# Substitutions in a minibinder against a TlpA family protein disulfide reductase

The target, a TlpA family protein disulfide reductase from Pseudomonadota: MSDDIVGDVEVHARARELPSLRFTDGNGAATSLAAFRDRVVLLNVWATWCGPCREEMPTLDRLQAALGGPHFEVVAVSVDAGGLPAVQTFFRETGVKHLHPYLDTFHDAAALITTGIPITLLVDRKGREAGRKLGPATWDDPRMLQLIRRYLLA

The starting 88-residue minibinder, our first reference: MTVEEFERLIEEAGGDLREIRRVVREFLRYYKRRGWKFSDEEREKANEVLLRLIRKTKDPEALDLYYKAKFAIGEFFFDPEWLEKLIR

Structure prediction before any mutation:
């Protein structure tokens, strides 16, 4: 019954191709998932008005603090119509310190929203979807850290 | 209101935010009365329509409404305070 080794993440038998997902960074500069090649990415689609998103956000921030660097990043892409000010206000008010803001300004990440948000994809160093989680999780759980480290070593 | 009726009425609104807000409100009220129960087909159709609308609109207020509608039809939804205000 349990997916304990994978935590709450559905891990694919074969990594799935992902389209080039465009978004903007906290400075308003255009970027895309392709810019993160050779880095494991935890791609999270969220909004400040989404309760489950808010609930898990501190765990994503702690994950970024623990593993963030040249080889891993949590890429939390907001769909907030209020843009950067809405995200920055949320980060300030909740004490998020390590996540970088990203915005779904091109609505490419919106296509991932089929059953709701938050939705989180584990993206390998070749930019492929290795796994996904629908709904919130405790991302700094040791089992999640172990799962992600597998893809850092692969 | 069916997903097809929703799409038609949004198109007829022609970018009029007051009408868009009314149509989104009525769409969500319809599903609230049904206990937020969607068939897989209905959810898929609604998501496709909302994605098209999201990609088409330049109005931030309409965009906000469409994303919130997309959240409200989702599997992980529970009834947040802002949704009550939207559909009251």
């Amino acid at each position: 019954m349990s997916d304990d080794i994978v935590g709450d993440v559905e891990v694919h038998a074969r990594a799935r191709e992902l389209p080039s997902l465009r978004f903007t960074d906290g400075n308003g500069a255009a970027t895309s998932l392709a810019a993160f090649r050779d880095r494991v990415v935890l791609l999270n689609v969220w909004a400040t008005w989404c309760g489950p998103c808010r609930e898990e956000m501190p765990t994503l921030d702690r994950l970024q603090a623990a593993l963030g660097g040249p080889h891993f990043e949590v890429v939390a892409v907001s769909v907030d119509a209020g843009g950067l000010p809405a995200v920055q206000t949320f980060f300030r008010e909740t004490g998020v310190k390590h996540l970088h803001p990203y915005l779904d300004t091109f609505h490419d990440a919106a296509a991932l929203i089929t059953t709701g948000i938050p939705i989180t994809l584990l993206v390998d160093r070749k930019g492929r979807e290795a796994g996904r989680k629908l709904g919130p999780a405790t991302w700094d759980d040791p089992r999640m850290l172990q799962l992600i480290r597998r893809y850092l070593l692969a | 209101m069916t997903v097809e009726e929703f799409e038609r009425l949004i198109e007829e609104a022609g970018g009029d935010l007051r009408e868009i807000r009314r149509v989104v409100r009525e769409f969500l009220r319809y599903y609230k009365r049904r206990g937020w129960k969607f068939s897989d087909e209905e959810r898929e159709k609604a998501n496709e329509v909302l994605l098209r609308l999201i990609r088409k609109t330049k109005d931030p207020e309409a965009l906000d409404l469409y994303y919130k509608a997309k959240f409200a039809i989702g599997e992980f939804f529970f009834d947040p305070e802002w949704l009550e205000k939207l559909i009251r």

Every structure and every verdict on binding below is computed, not measured.

## Trial 1: P60L+L63I+Y67F+K68E

P60L+L63I+Y67F+K68E probably leaves the binder holding the target far less tightly. All four positions lie on helix 4. In the reference, P60 grazes target A81, L63 rests against A81 and H107, and K68 leans on W49. Binder Y67 contacts target W49, V79, A110 and I113 and hydrogen-bonds to D104 and H107.

Phenylalanine lacks the hydroxyl for such bonds, a plausible cost, but the variant has no reliable pose and the four effects cannot be separated. The reference stands.

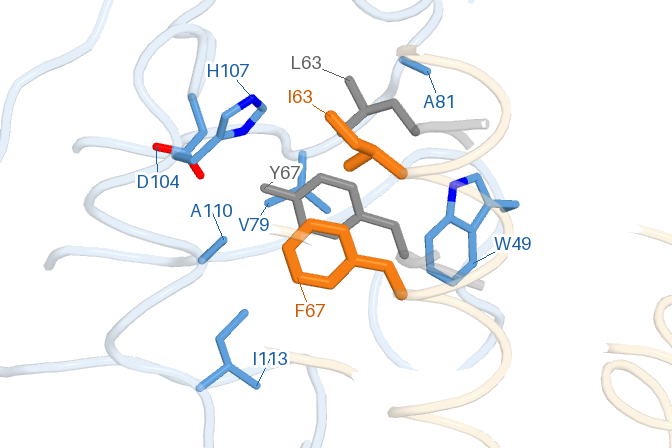
Y67F and L63I near target W49, V79, A81, D104 and H107, with old side chains gray, new ones orange and target residues blue. Throughout, dashed lines are the polar contacts of just the one model drawn; the text follows the consensus of the predictions, so the two can differ.

## Trial 2: R55Y

The R55Y variant is predicted to be an improvement. On helix 3, R55 hydrogen-bonds to the backbone of target H107, whereas Y55 packs against that residue.

Other contacts shift too. Binder K70 gains packing and a backbone hydrogen bond at target A110, and binder F71 reaches target V79. Binder N47 loses its bond to target T114, and binder Y67 leaves target W49 and I113. The benefit may come from this resettling as much as from the ring itself. R55Y joins the reference.

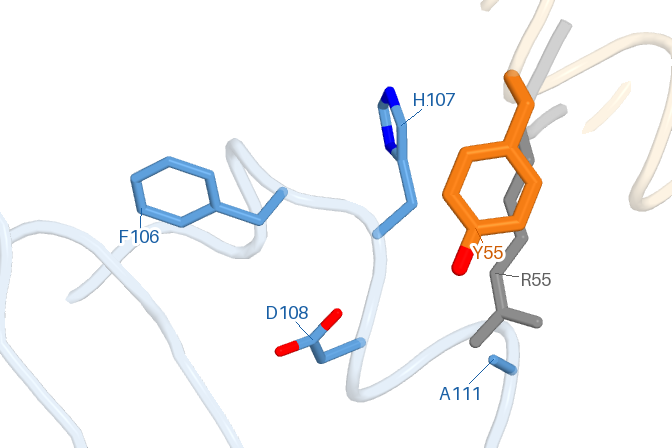
R55Y beside target F106, H107, D108 and A111.

## Trial 3: L51V+K70G+F76Y+D79E

Per the model, L51V+K70G+F76Y+D79E severely impairs recognition of the target. In the reference, L51 on helix 3 covers target A110 and A111, and K70 on helix 4 bonds to the backbone of A110 and I113. In the binder's loop, F76 lies on target T115, L134 and G135, while D79 bonds to the backbone of G51 and touches P52.

Glycine removes the lysine side chain and tends to destabilize helices, making it one suspect among four. No convincing complex emerges, and none of these is kept.

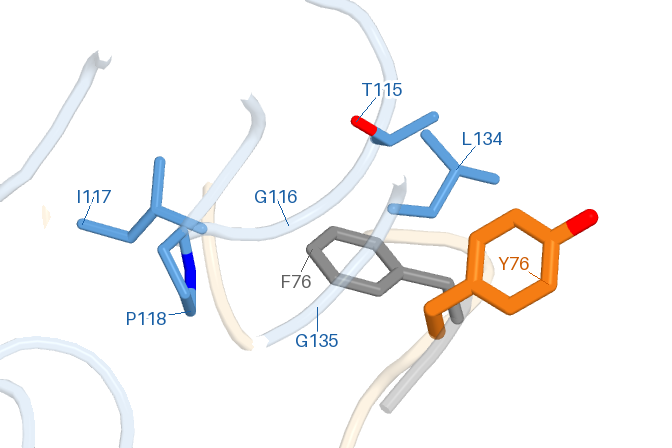
F76Y near target T115, L134 and G135, with the variant laid onto the reference pose.

## Trial 4: I54T

Predicted affinity after I54T falls sharply. I54, on helix 3, packs against target H107, and with threonine the model cannot place the binder with confidence. Threonine is also β-branched but is smaller and polar, so it probably covers the histidine less well. I54 stays.

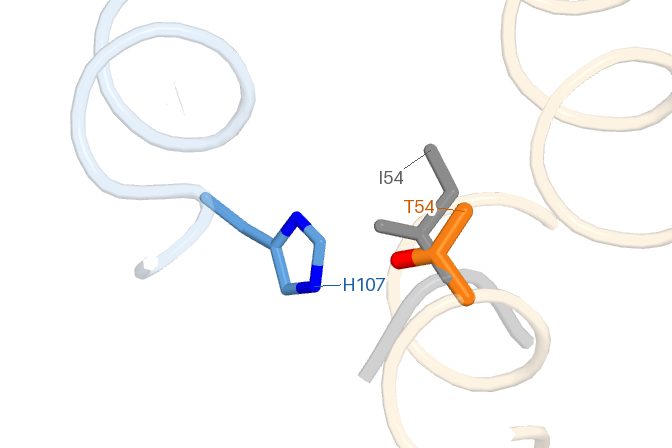
I54T beside target H107, overlaid on the reference pose.

## Trial 5: L63F+D64E+F76M+D79I

Bearing L63F+D64E+F76M+D79I, the binder is expected to bind much less strongly, and its pose becomes uncertain. Phenylalanine may crowd the spot where binder L63 meets target A81 and H107, and isoleucine cannot reproduce the side-chain hydrogen bonding of binder D79 at target G51. Binder D64 only brushes target W49 and A81, while F76M removes the ring next to target T115. No single cause is isolated, and the reference is unchanged.

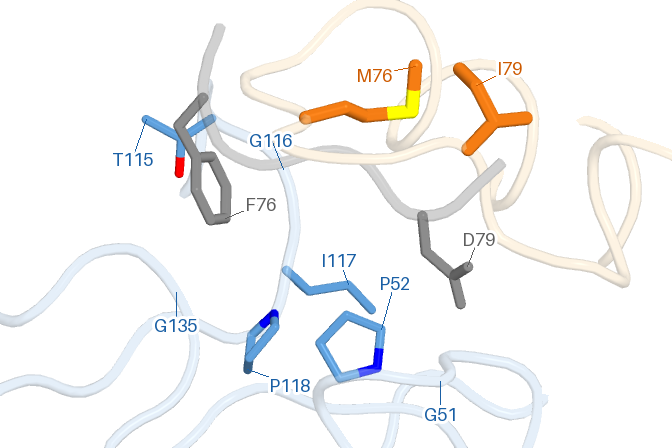
F76M and D79I near target G51, P52, T115 and G135, overlaid on the reference pose.

## Trial 6: L51W+F76W+F77V+D79Y

In all likelihood, L51W+F76W+F77V+D79Y leaves the binder with a far weaker predicted grip. Large aromatics replace binder L51 at target A110 and A111, binder F76 at target T115, and binder D79 at target G51. Loop residue F77, which only skims target I117, shrinks. The added bulk may not fit, though there is no dependable pose to check. The set is discarded.

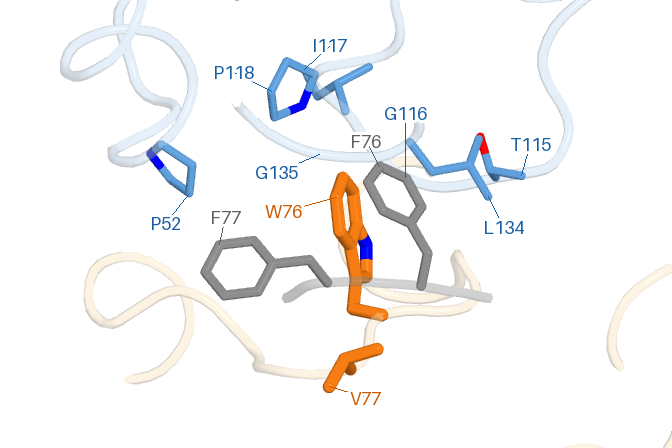
F76W and F77V near target P52, T115, I117 and L134, overlaid on the reference pose.

## Trial 7: D79S

The computed verdict on D79S is strongly detrimental. Binder D79 hydrogen-bonds to the backbone of target G51 and rests on P52, and the serine variant yields no trustworthy complex. Serine is shorter and uncharged, so it may fail to hold this loop against the target. Glutamate, isoleucine and tyrosine also fared poorly here, though alongside other substitutions. D79 is retained.

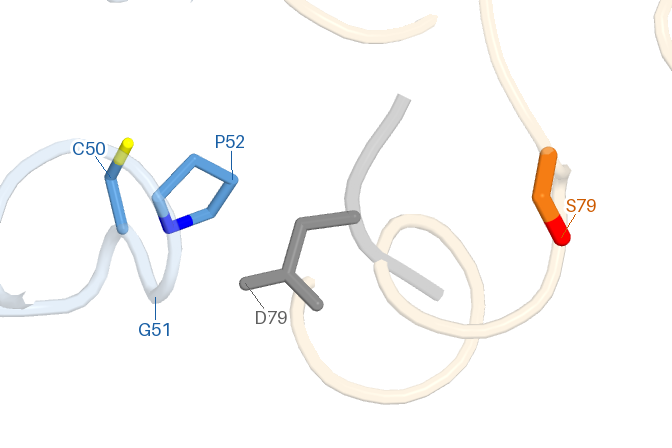
D79S beside target C50, G51 and P52, overlaid on the reference pose.

## Trial 8: N47H+D64F+K68V+E75Y

According to the model, N47H+D64F+K68V+E75Y greatly impairs recognition. In the reference, binder K68 packs on target W49. The other three make only glancing contacts: N47 with target I113 and T114, D64 with W49 and A81, and E75 with T114 to G116.

The variant docks differently. Its F64 meets target I148 and R149, V68 meets L145, Y75 meets R62, A65 and H98, and H47 grazes A65. The new hydrophobic side chains find partners, but in a much less favorable complex, so the reference stands.

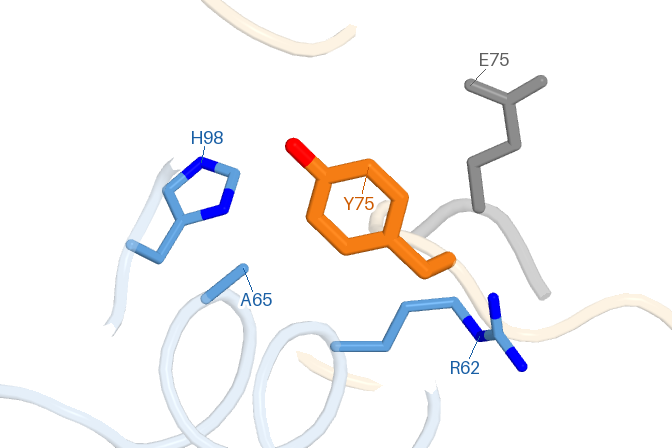
E75Y near target R62, A65 and H98, with the previous binder laid onto the new pose.

## Trial 9: L51V+L63V+E75N+W82L

Modelled affinity after L51V+L63V+E75N+W82L is greatly reduced. Three packing residues shrink together: L51 against target A110 and A111, L63 against target A81 and H107, and W82, on helix 5, against target W49. E75N alters only a marginal loop contact. Lost hydrophobic coverage is a reasonable explanation, but the pose is too uncertain to confirm it. Nothing carries forward.

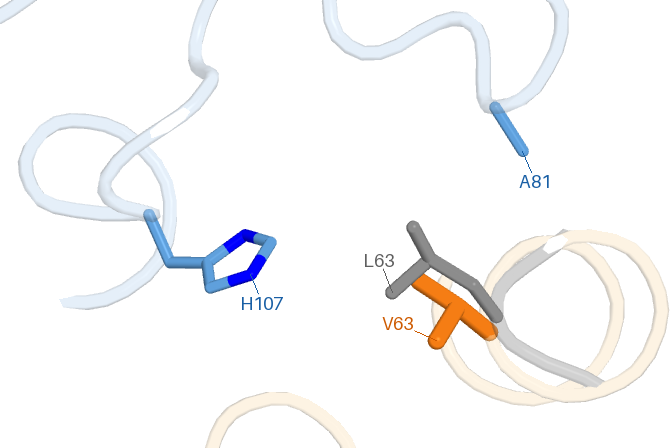
L63V beside target A81 and H107, overlaid on the reference pose.

## Trial 10: K70F

With K70F, the binder is predicted to bind far less strongly, and no credible pose is found. Binder K70 packs on target A110 and hydrogen-bonds to the backbone of A110 and I113. Its amine suits exposed backbone carbonyls, and a phenyl ring offers them no donor, which may explain the loss. K70 stays.

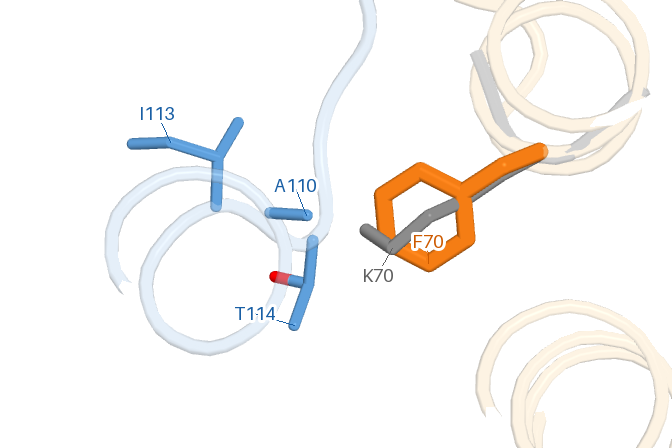
K70F near target A110, I113 and T114, overlaid on the reference pose.

## Trial 11: K70L

K70L probably leaves the binder much more loosely bound in the model. This time the complex can be examined: L70 packs on target I113, but the lysine's backbone hydrogen bonds are gone. Binder Y67 also loses its bond to target D104, L63 leaves target A81, and F71 moves from target V79 to W49 and C50. Binder F78 gains contact with target P52.

Together with K70F, this suggests that hydrophobic packing cannot replace the lysine's polar contacts. The reference keeps K70.

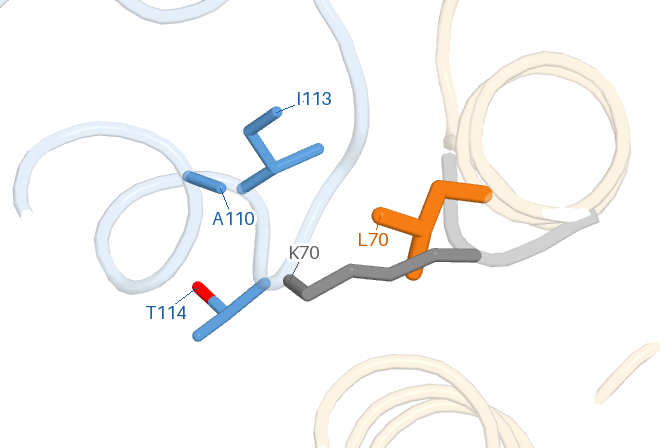
K70L near target A110, I113 and T114.

## Trial 12: L51M+Y55Q+Y67R+F76L

The L51M+Y55Q+Y67R+F76L variant is computed to be highly detrimental. Binder Y67 combines packing on target V79, H107 and A110 with hydrogen bonds to D104 and H107. Arginine can donate hydrogen bonds but probably fills this site poorly. However, the binder's contacts from L51 to target A110 and A111, Y55 to H107, and F76 to T115 are altered too. With no reliable pose, the cause remains open, and the set is dropped.

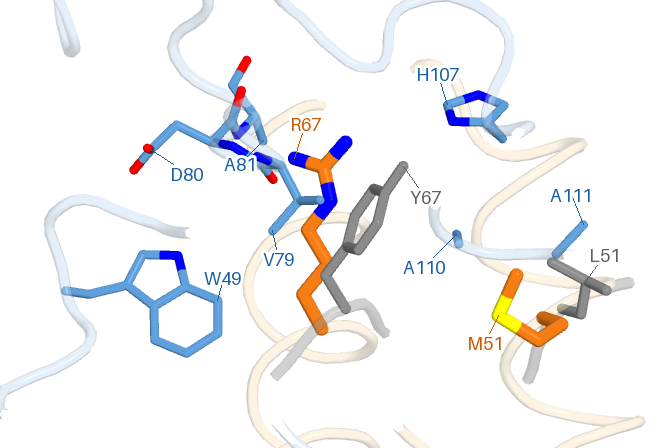
Y67R and L51M near target V79, H107, A110 and A111, overlaid on the reference pose.

## Trial 13: L17V+Y55K+P60V+F76K

Per the model, L17V+Y55K+P60V+F76K probably enhances recognition of the target. On helix 4, V60 packs against target A81, which P60 only grazed. K55 merely brushes target H107, and K76 gives up the phenylalanine's contacts with target T115, L134 and G135. Position 17, on helix 2, has no persistent target contact before or after.

The new contact at A81 may help, but the contacts alone do not explain the gain, and no substitution is tested singly. Aromatic rings at 55 and 76 appear dispensable in this combination. All four substitutions enter the reference.

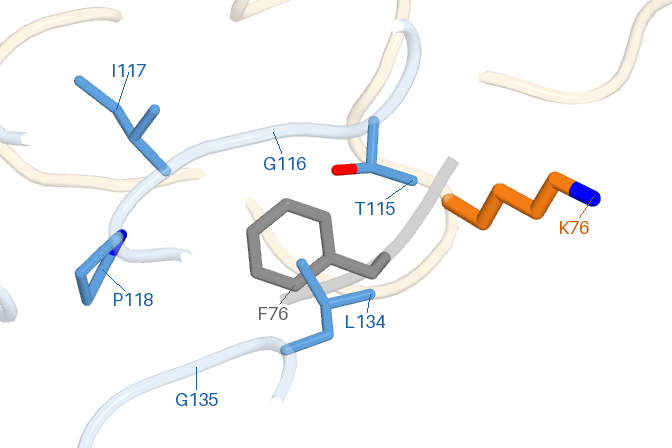
F76K near target T115, L134 and G135.

## Trial 14: I54Q+D64E+E75D+E81L

Expected affinity after I54Q+D64E+E75D+E81L drops steeply, and the binder adopts a different pose. Where I54 packed on target H107, Q54 only skims target T115 and G116. Binder E64 now leans on target W49, which D64 just brushed. D75 loses a faint contact with target G116, and position 81, on helix 5, remains without a lasting partner. The earlier I54T result makes I54Q a likely contributor. The reference is unchanged.

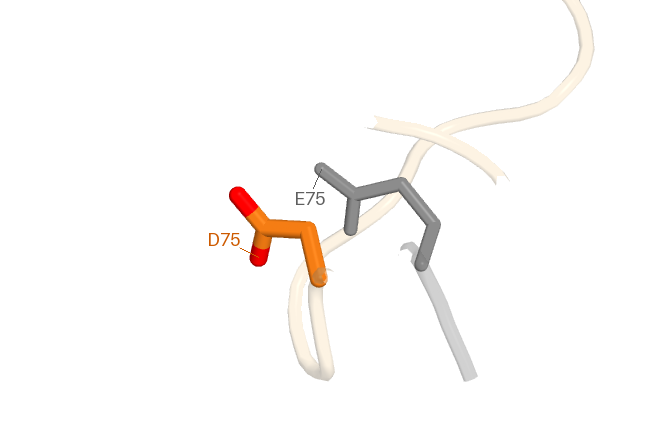
E75D with the previous binder laid onto the new pose, where no target residue is close enough to draw.

## Trial 15: F71I

Carrying F71I, the binder is predicted to bind less strongly. On helix 4, F71 spans target V79, I113, G116 and I117, whereas I71 touches W49 and I117. Binder Y67 and K70 pick up packing on target I113, but K70 loses both its packing and its hydrogen bond at target A110. The broad ring seems to fill this hydrophobic patch better and may help position the neighboring lysine. F71 is kept.

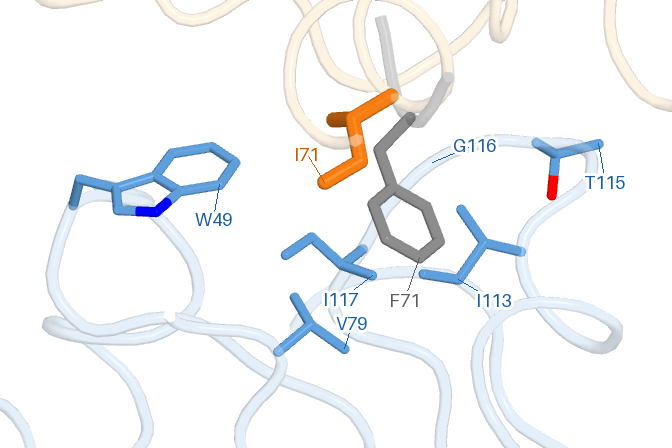
F71I among target W49, V79, I113, G116 and I117.

## Trial 16: I54V

I54V probably leaves the binder far less tightly bound, with no well-defined predicted pose. Valine remains hydrophobic and β-branched, yet is one carbon shorter than the isoleucine that packs on target H107. Added polarity is therefore unlikely to be the whole explanation for I54T. The position seems to need isoleucine's size and shape, whether to reach H107 or to support the binder's own packing. I54 stays.

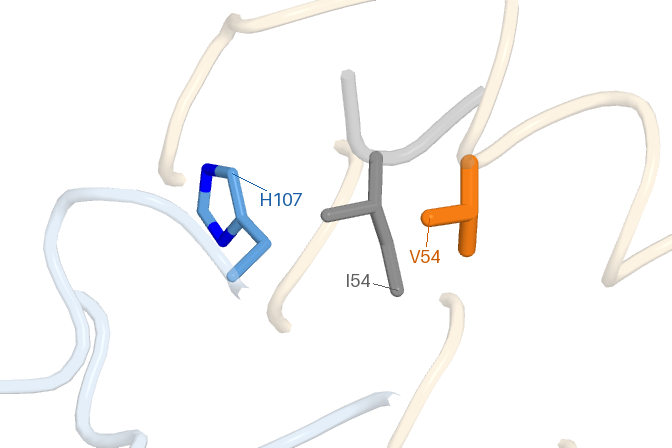
I54V beside target H107, overlaid on the reference pose.

## The final design

The best design comes from trial 13 and differs from the start by L17V+R55K+P60V+F76K. It has a confidently modelled interface and is predicted to bind far better than the starting binder.

Its sequence: MTVEEFERLIEEAGGDVREIRRVVREFLRYYKRRGWKFSDEEREKANEVLLRLIKKTKDVEALDLYYKAKFAIGEKFFDPEWLEKLIR

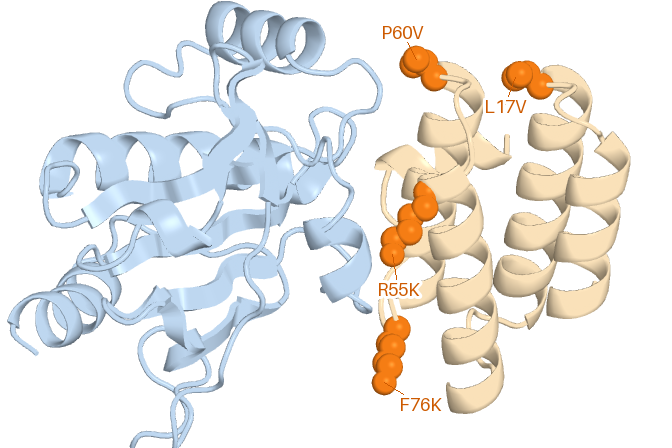
The whole final complex, with the target pale blue, the binder pale orange and side chains that differ from the start as orange spheres.

## What the target wants

The predictions favor an interface carried by binder helices 3 and 4. Single substitutions support isoleucine at 54 against target H107, lysine at 70 for the backbone of target A110 and I113, and phenylalanine at 71 across target V79, I113, G116 and I117. Aspartate at binder position 79 also mattered when tested, although it is not among the final design's main contacts.

Other preferences rest on contacts and combined substitutions. Binder Y67 supplies both a packing ring and hydrogen bonds to target D104 and H107. Aliphatic L51, V60 and L63 cover the target's small alanines, A110, A111 and A81, while binder K68 and W82 lie against target W49. Positions 55 and 76 accept lysine in the final combination.

The predictions argue against shortening I54, replacing K70 with a hydrophobic residue, or trading the F71 ring for isoleucine. They also counsel caution with several new hydrophobic residues at the interface edge, which here accompanied a lost or shifted pose.